Target, a DUF306 domain-containing protein from Bacteroidota: MKQRNNYLLLVLTIILFASCTNKETRTIAGNWEVLTVNDLSSFEYPADFFINLETMKIVGFSGCNRFFGSIKTLDNSLVFDKMGGTRKACPDMTSENLFLMAMQEVKSFSFNNENLQLLNENNEVLITLKSIAEEEEEE

Starting design, an 81-residue minibinder: PPSISRREYRRLMKRYSAEEVVFFEILEQYLEEYGGIKPVSELSEEELREVFDNMFEAEGGIEEKFELFLEVAEEYVRENQ

Backbone model:
């Protein structure tokens, strides 16, 4: 009776924690598409990127080129470093250059509804992002 | 626009590191511009260095990244047999 009752309480507790972990938890991990960079909100080729918090890496498209980098994050702090990428020249490099410059200034993030905001050291919004679904490949 | 399609890029990301995926993109860009002259399988290490230096930039670790680029070029040739 005592042993069996304690086991049932442990099982119920585990089920309740598993149910709580199924609730939405906003995270910076995943796929993001750029909505704005400072005052710019219209893009012929919007930037997008993938954040992997298991490897602490970012990889994406900056408007013309592919790029990668490393991530440092704790609580709401966020810094991208060790950036690199391709050197393709496109007819209009303006939005890519603005995006990559803004990424270097990011120091933190916040959420505004479903959108992710990347902030500078003065808590001013540099970049806003929407989550995008990752397409499953079927063979 | 990138040389590797968005679909293929995401497939590569399941298997390769972020840097390796960028190196595959560089090799595709090389082929778009120069593949009719010389395919990747015929590039010497010195020629691969020139491609790398012209088409890649990063904040440090350049020699280590070049060694990885050479490995990626070999893999690229095998995957495109």
């Amino acid at each position: 009776m005592k042993q069996r009752n304690n086991y049932l309480l442990l099982v119920l507790t585990i089920i309740l924690f598993a149910s709580c972990t199924n609730k939405e938890t906003r995270t910076i991990a995943g796929n993001w598409e750029v909505l704005t960079v400072n005052d710019l909100s219209s893009f012929e080729y919007p930037a997008d990127f993938f954040i992997n918090l298991e490897t602490m890496k970012i990889v994406g498209f900056s408007g013309c080129n592919r790029f990668f980098g490393s991530i440092k994050t704790l609580d709401n702090s966020l810094v991208f470093d060790k950036m690199g990428g391709t050197r393709k020249a496109c007819p209009d490099m303006t939005s890519e250059n603005l995006f990559l410059m803004a990424m270097q200034e990011v120091k933190s993030f916040s959420f505004n509804n479903e959108n992710l905001q990347l902030l500078n050291e003065n808590n001013e919004v540099l970049i806003t992002l929407k989550s995008i679904a990752e397409e499953e490949e079927e063979e | 626009p990138p040389s590797i399609s968005r679909r293929e890029y995401r497939r590569l990301m399941k298997r390769y590191s972020a840097e390796e995926v960028v190196f595959f993109e560089i090799l595709e860009q090389y082929l778009e511009e120069y593949g009719g002259i010389k395919p990747v399988s015929e590039l010497s290490e010195e020629e691969l260095r020139e491609v790398f230096d012209n088409m890649f930039e990063a904040e440090g670790g350049i020699e280590e990244k070049f060694e990885l680029f050479l490995e990626v070029a070999e893999e690229y040739v095998r995957e495109n047999q």

The site is mostly β-strand, with a hydrophobic surface formed by target Phe50, Val59, Phe61 and Phe68, and an adjoining stretch from Lys82 to Lys88. The binder's first two helices cover much of this surface, while its short strand and neighboring residues hydrogen-bond to the backbone of target Met83, Gly85 and Arg87. All structures and binding outcomes here are predictions, with no measured affinities behind them.

Problem. Round 1 makes p.Pro1Val+p.Glu57Asn, at the binder's N-terminus and in its strand. What happens?

Solution. The pair is predicted to destabilize the complex and is dropped. Val1 keeps the backbone hydrogen bond to target Lys88 and adds contact with Tyr45. Asn57 still pairs with target Gly85 but, being neutral, loses the salt bridge to Arg87. That loss may contribute, though neither replacement is tested alone.

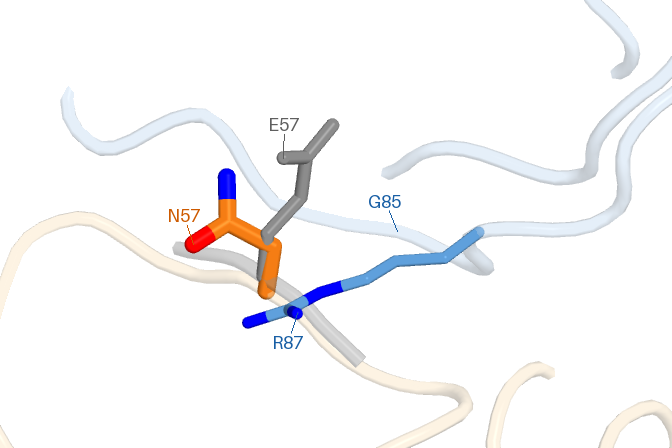
Binder p.Glu57Asn beside target Gly85 and Arg87, with the old side chain gray, the new one orange and target residues blue. Only one of the repeated predictions is pictured each time, with dashes for its possible hydrogen bonds; the text follows the consensus of the predictions, so the two can differ.

Problem. Round 2 tries p.Leu31Glu+p.Ile37Leu, both in helix 2. How does the design fare?

Solution. Together they are predicted to stabilize the complex, and this design becomes the current lead. Neither position touches the target consistently, before or after. Elsewhere, binder Pro1 gains contact with target Tyr45, Tyr9 settles against Gly60, and Arg10 hydrogen-bonds to Asn31, so the effect is presumably indirect.

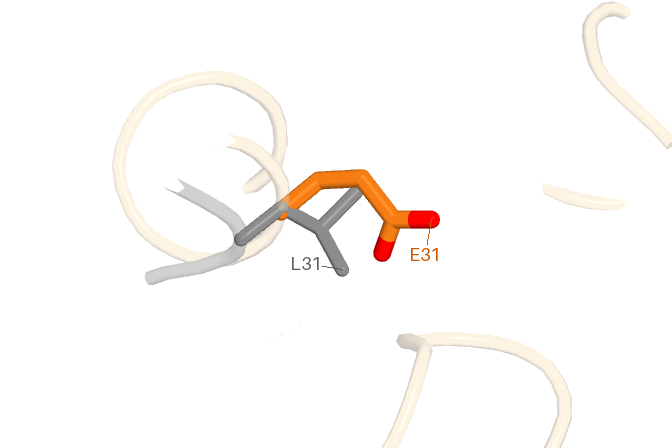
Binder p.Leu31Glu, with no target residue near enough to draw.

Problem. What follows from p.Arg10Ile+p.Val22Leu, in helices 1 and 2?

Solution. Strong destabilization is predicted, and no reliable bound arrangement emerges. In the current lead, Arg10 hydrogen-bonds to target Asn31 and forms a salt bridge with Glu134, which isoleucine cannot do. Val22 nestles among target Arg66, Phe67, Phe68 and Gly85, where leucine may be too large. Either replacement could be responsible.

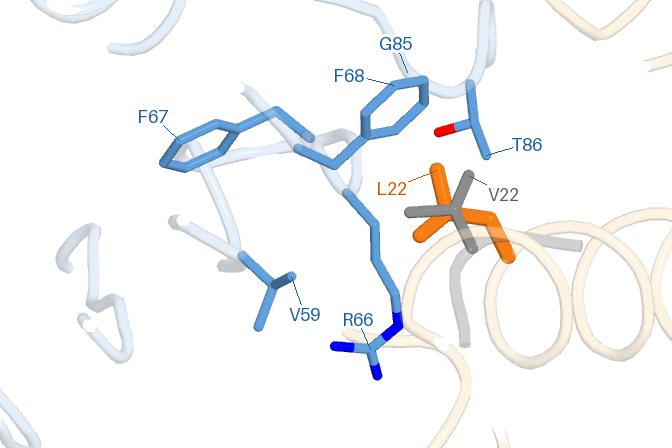
Binder p.Val22Leu among target Val59, Arg66, Phe67, Phe68, Gly85 and Thr86.

Problem. Round 4 introduces p.Met55Tyr in helix 3. What is its effect?

Solution. It is predicted to destabilize the complex greatly and is set aside. Tyrosine keeps methionine's backbone hydrogen bond with target Arg87. The losses lie elsewhere: binder Arg10's hydrogen bond to target Asn31, Glu19's salt bridge to Lys57 and Val22's contact with Phe67. The local contacts do not explain why.

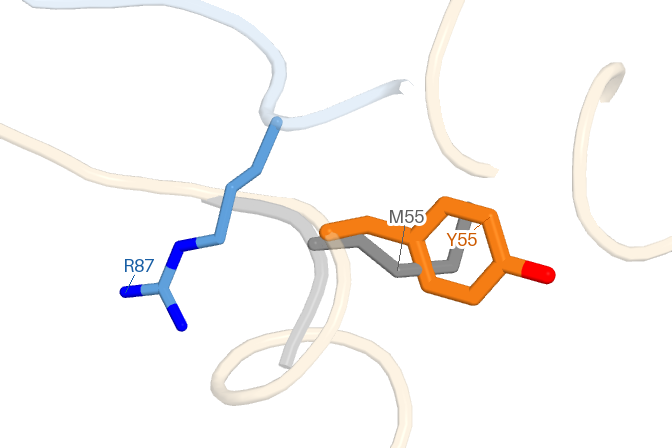
Binder p.Met55Tyr beside target Arg87.

Problem. How does the N-terminal loop respond to p.Pro2Tyr+p.Ile4Asp?

Solution. The prediction is a far less stable complex. Pro2 rests against target Phe61 and Arg66, and Ile4 makes a backbone hydrogen bond to Arg66; neither new residue keeps a lasting contact. Binder Pro1 also releases target Lys88, and Arg10 leaves Asn31. Proline's rigid ring may help hold this loop in place.

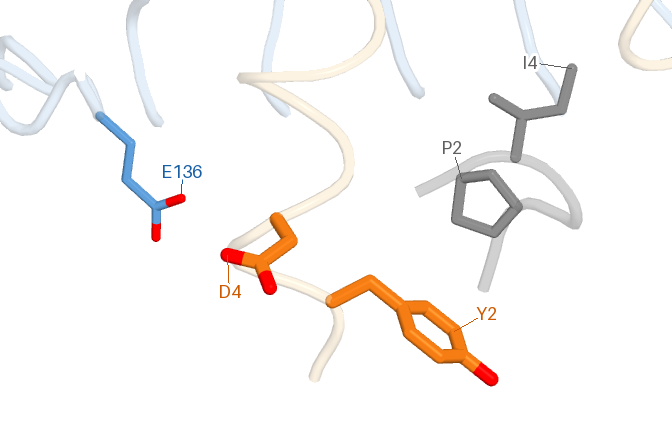
Binder p.Pro2Tyr+p.Ile4Asp near target Glu136, with the old binder superimposed on the new pose.

Problem. Round 6 combines p.Gly60Val+p.Lys65Leu, in the loop after the strand and in helix 4. What results?

Solution. This pair is predicted to stabilize the complex greatly and is carried into the current lead. Val60 reaches target Lys82, where glycine had no side chain to offer. Leu65 takes over lysine's contact with target Phe68, plausibly suiting the aromatic ring better because it carries no charge. Binder Arg10 gains a salt bridge to target Glu137, while Phe56's backbone hydrogen bond and Glu57's salt bridge to Arg87 disappear, so that bridge seems dispensable here. The credit cannot be divided between the replacements.

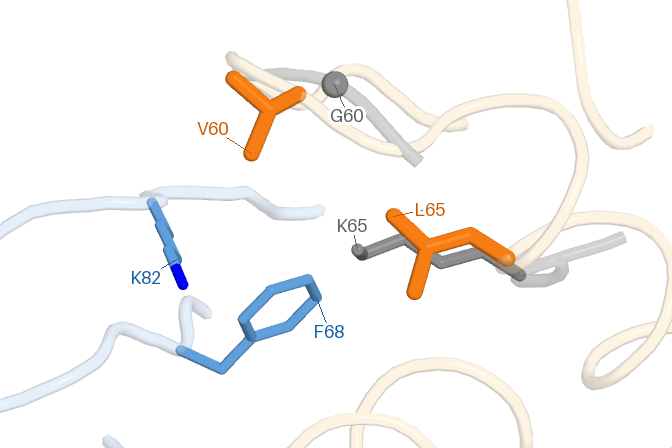
Binder p.Gly60Val+p.Lys65Leu with target Phe68 and Lys82.

Problem. What does p.Arg6Ile+p.Glu25Leu do in helices 1 and 2?

Solution. A large loss of stability is predicted. Ile6 touches target Asn31, Asp48 and Ile132 but forfeits arginine's salt bridge to Asp48. Leu25 still meets target Arg66, without glutamate's complementary charge. Binder Pro1, Pro2 and Arg10 also lose their links to target Lys88, Arg66 and Glu137, respectively. Hydrophobic contact may be a poor exchange at these charged spots.

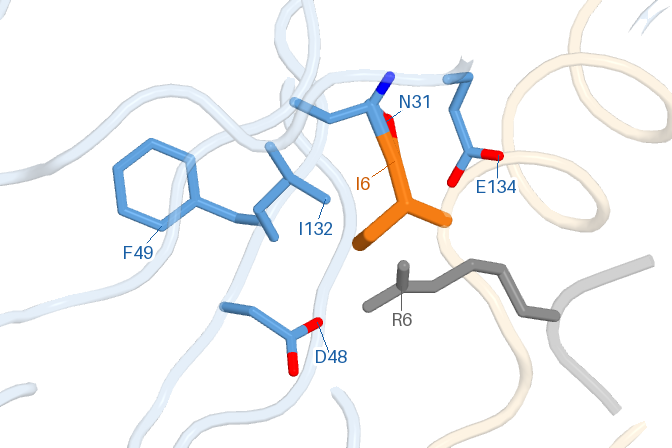
Binder p.Arg6Ile near target Asn31, Asp48, Phe49, Ile132 and Glu134, with the old binder overlaid on the new pose.

Problem. Round 8 tests p.Val22Glu+p.Ala58Thr, in helix 2 and the strand. How does it compare?

Solution. It is predicted to destabilize the complex severely, leaving the binder's placement uncertain. Glutamate would probably bury a charge where Val22 meets target Phe67 and Phe68, while threonine enlarges a residue that only grazes Met83 and Gly84. With round 3, this suggests position 22 needs a compact hydrophobic side chain, although neither round isolates it.

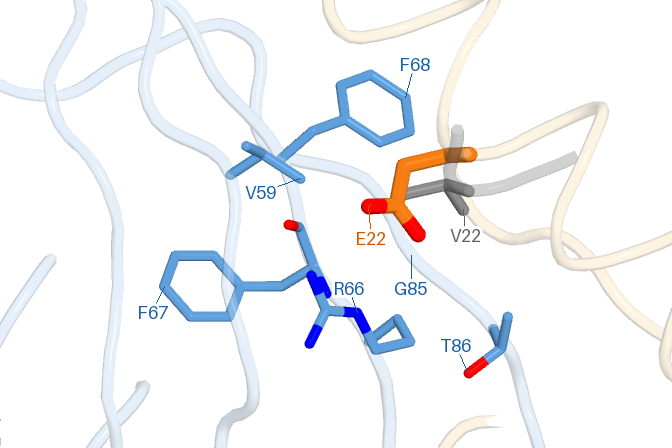
Binder p.Val22Glu among target Val59, Arg66, Phe67, Phe68, Gly85 and Thr86.

Problem. What comes of p.Arg15Gln in helix 1?

Solution. Predicted stability is essentially unchanged, and the current lead stays. Neither side chain engages the target consistently, so this charge appears to matter little.

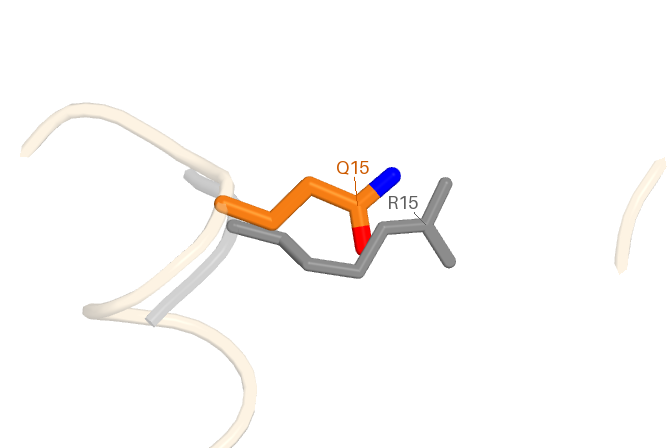
Binder p.Arg15Gln, with no target residue within drawing range.

Problem. Round 10 makes p.Arg10Asn+p.Phe56Trp, in helix 1 and the strand. What is the outcome?

Solution. The complex is predicted to be much less stable. Asn10 hydrogen-bonds to target Glu135, replacing arginine's contact with Glu134 and salt bridge to Glu137. Trp56 lies against target Gly84 and Gly85 but lacks phenylalanine's contact with Phe68. Binder Leu65 loses Phe68 too, although Gln29 gains Thr86. The larger ring may disrupt the hydrophobic cluster, with the lost charge another possible cause.

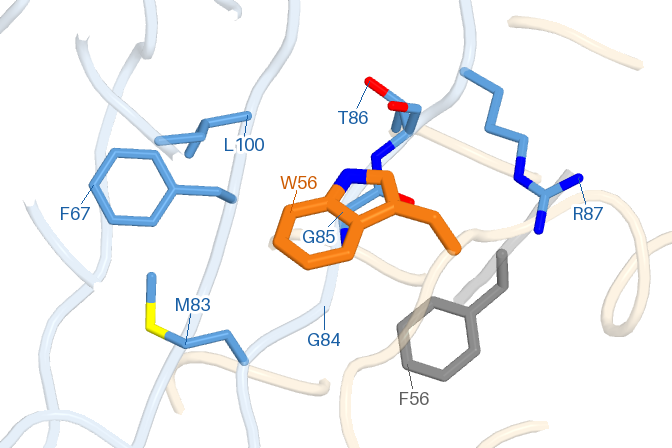
Binder p.Phe56Trp near target Phe67, Met83 to Arg87 and Leu100, with the old binder superimposed on the new pose.

Problem. How do the loop replacements p.Ile4Phe+p.Glu59Asp perform?

Solution. They are predicted to destabilize the complex. Phe4 makes a backbone hydrogen bond to target Arg66, which isoleucine only brushes in the current lead. The shorter Asp59 keeps glutamate's bonds to target Met83 but no longer reaches Lys82, and binder Arg10 loses its bridge to target Glu137. These losses may outweigh the new bond.

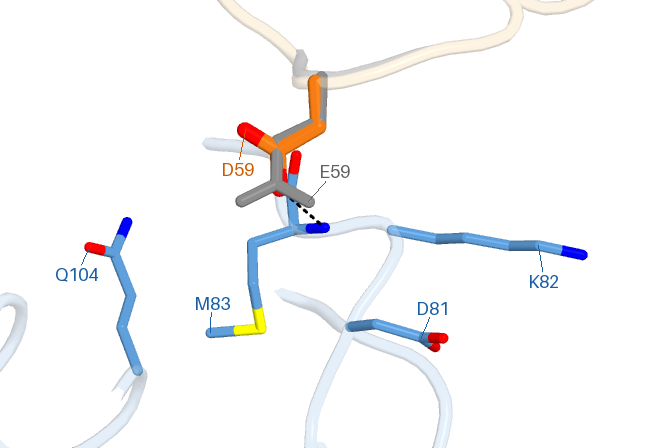
Binder p.Glu59Asp with target Asp81, Lys82, Met83 and Gln104.

Problem. Round 12 applies p.Arg6Phe+p.Glu59Asp, in helix 1 and the loop after the strand. What happens?

Solution. No appreciable change in stability is predicted, so the current lead is retained. Phe6 gives up the salt bridge to target Asp48 and finds no lasting partner. Asp59 loses the hydrogen bond to target Lys82 but still touches it and stays bonded to Met83, while binder Phe56 gains target Gly84. Neither Arg6 nor Glu59 therefore seems indispensable.

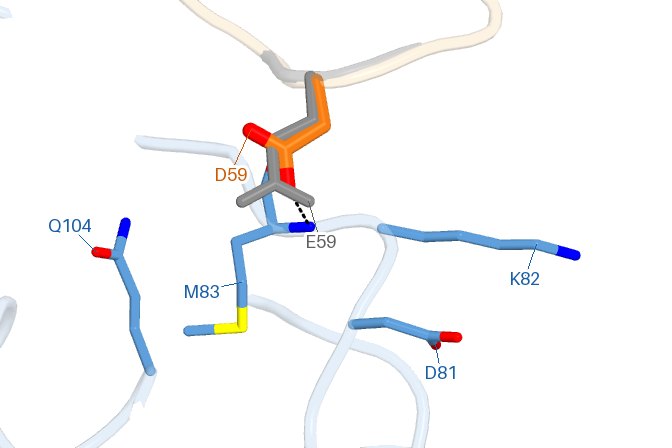
Binder p.Glu59Asp beside target Asp81, Lys82, Met83 and Gln104.

Problem. What is the effect of p.Glu25Asp+p.Gln29Glu in helix 2?

Solution. Destabilization is predicted. Asp25 adds a salt bridge to the existing contact with target Arg66, and Glu29 bridges to Lys88, which glutamine scarcely reaches. However, binder Val22 loses target Arg66 and Phe67. The new charge pairs may not repay the loss of close packing.

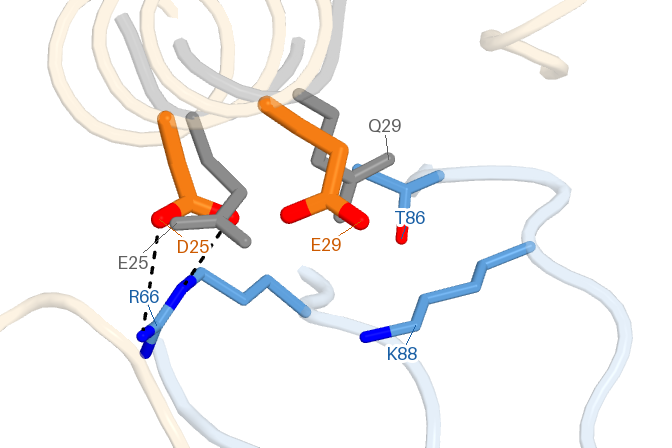
Binder p.Glu25Asp+p.Gln29Glu with target Arg66, Thr86 and Lys88.

Problem. Round 14 places p.Ala18Leu in helix 2. How does the complex respond?

Solution. This single replacement is predicted to destabilize it sharply. Leucine keeps alanine's contact with target Val59 and adds Phe68, but binder Met13 loses target Phe50 and Pro2 loses Arg66. Helix 1 also changes partners, with Arg10 bridging to target Glu134 instead of Glu137. The extra bulk probably shifts the binder out of its close fit.

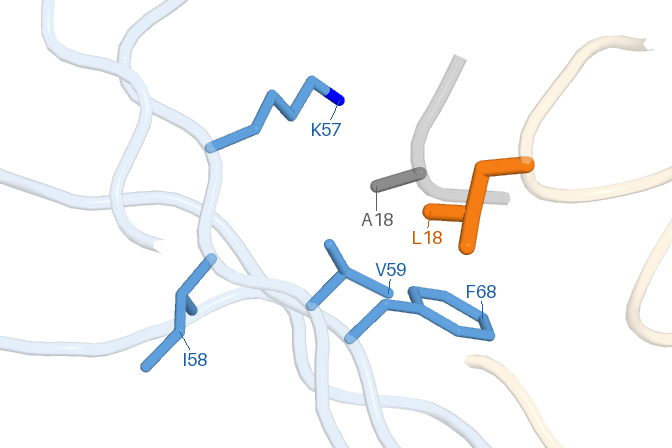
Binder p.Ala18Leu among target Lys57, Ile58, Val59 and Phe68.

Problem. Round 15 makes p.Met55Tyr in helix 3 of the current lead. What results?

Solution. It is predicted to stabilize the complex and is kept. The backbone hydrogen bond to target Arg87 persists, binder Phe56 gains target Gly84, and Arg10 loses its bridge to Glu137. The design differs from round 4's only by Val60 and Leu65, so tyrosine's effect appears to depend on that background. The contacts do not fully explain the reversal.

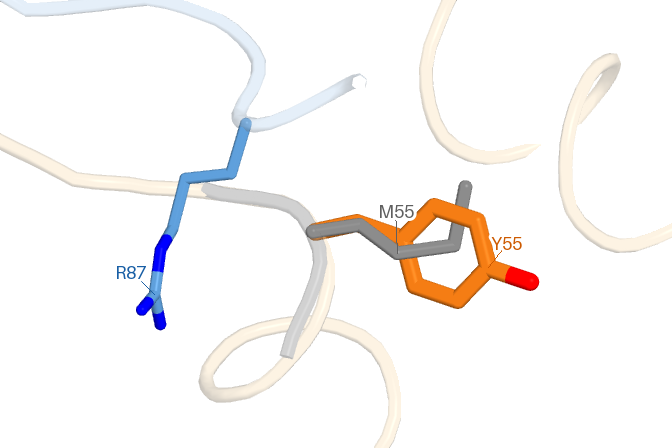
Binder p.Met55Tyr next to target Arg87.

Problem. What follows from p.Ile4Arg+p.Arg6Phe, in the N-terminal loop and helix 1?

Solution. A steep fall in stability is predicted. Position 4 only skims target Arg66 either way, and position 6 stays in marginal contact around Asp48. Binder Pro1 loses its bond to target Lys88, and Phe56 loses Gly84. Since Phe6 is tolerated in round 12, placing Arg4 near another arginine may be the trouble, though the backgrounds differ.

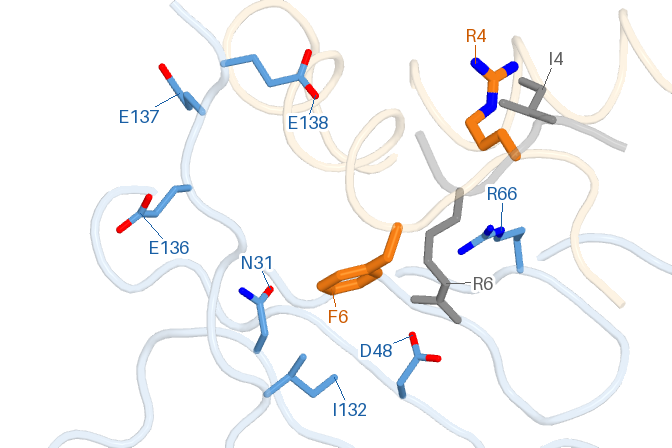
Binder p.Ile4Arg+p.Arg6Phe near target Asn31, Asp48, Arg66, Ile132 and Glu136 to Glu138.

Problem. Round 17 tries p.Arg6Met+p.Ile26Met, in helices 1 and 2. How does it fare?

Solution. The pair is predicted to destabilize the complex substantially. Met6 lies against target Asp48, which arginine only grazes in the current lead, and Met26 retains isoleucine's contact with Thr86. Again, binder Pro1 releases target Lys88 and Phe56 leaves Gly84. The local contacts offer no clear explanation.

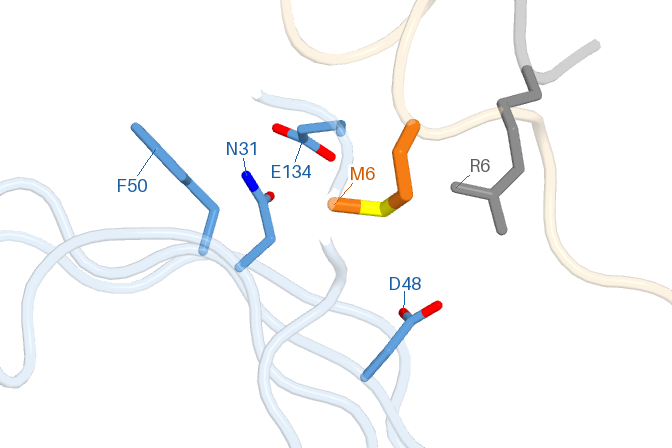
Binder p.Arg6Met near target Asn31, Asp48, Phe50 and Glu134, with the old binder overlaid on the new pose.

The best design overall comes from round 15 and carries p.Leu31Glu+p.Ile37Leu+p.Met55Tyr+p.Gly60Val+p.Lys65Leu. It is predicted to form a far more stable complex than the starting design, with a confidently modelled interface.

Final design: PPSISRREYRRLMKRYSAEEVVFFEILEQYEEEYGGLKPVSELSEEELREVFDNYFEAEVGIEELFELFLEVAEEYVRENQ

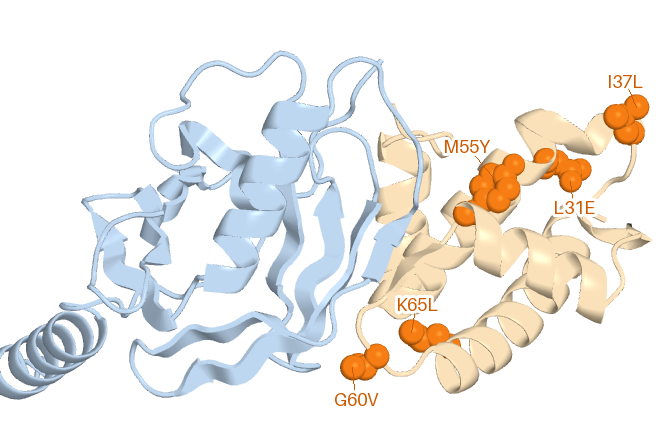
The final complex, with the target pale blue, the binder pale orange and side chains that differ from the start as orange spheres.

The predictions favor a closely fitted hydrophobic center: small Ala18 against target Val59, compact Val22 among Arg66 to Phe68, and Phe56 and Leu65 on Phe68. Binder Tyr9 and Met13 extend this surface across target Val59 and Phe50. Alongside it, binder positions 55, 57 and 59 pair with the backbone of target Arg87, Gly85 and Met83, and Val60 covers Lys82. Tyrosine at 55 is favored only with Val60 and Leu65 present.

At the rim, the predictions favor keeping Pro1 and Pro2 against target Lys88, Phe61 and Arg66, glutamates at binder 19 and 25 facing Lys57 and Arg66, and arginines at 7 and 10 facing the acidic tail, although individual salt bridges come and go. They argue against extra bulk at 18 and, less certainly because those replacements come in pairs, against enlarging 22 or 56, charging 22, or loosening the N-terminal loop. New contacts that displace the existing fit are generally not expected to improve binding.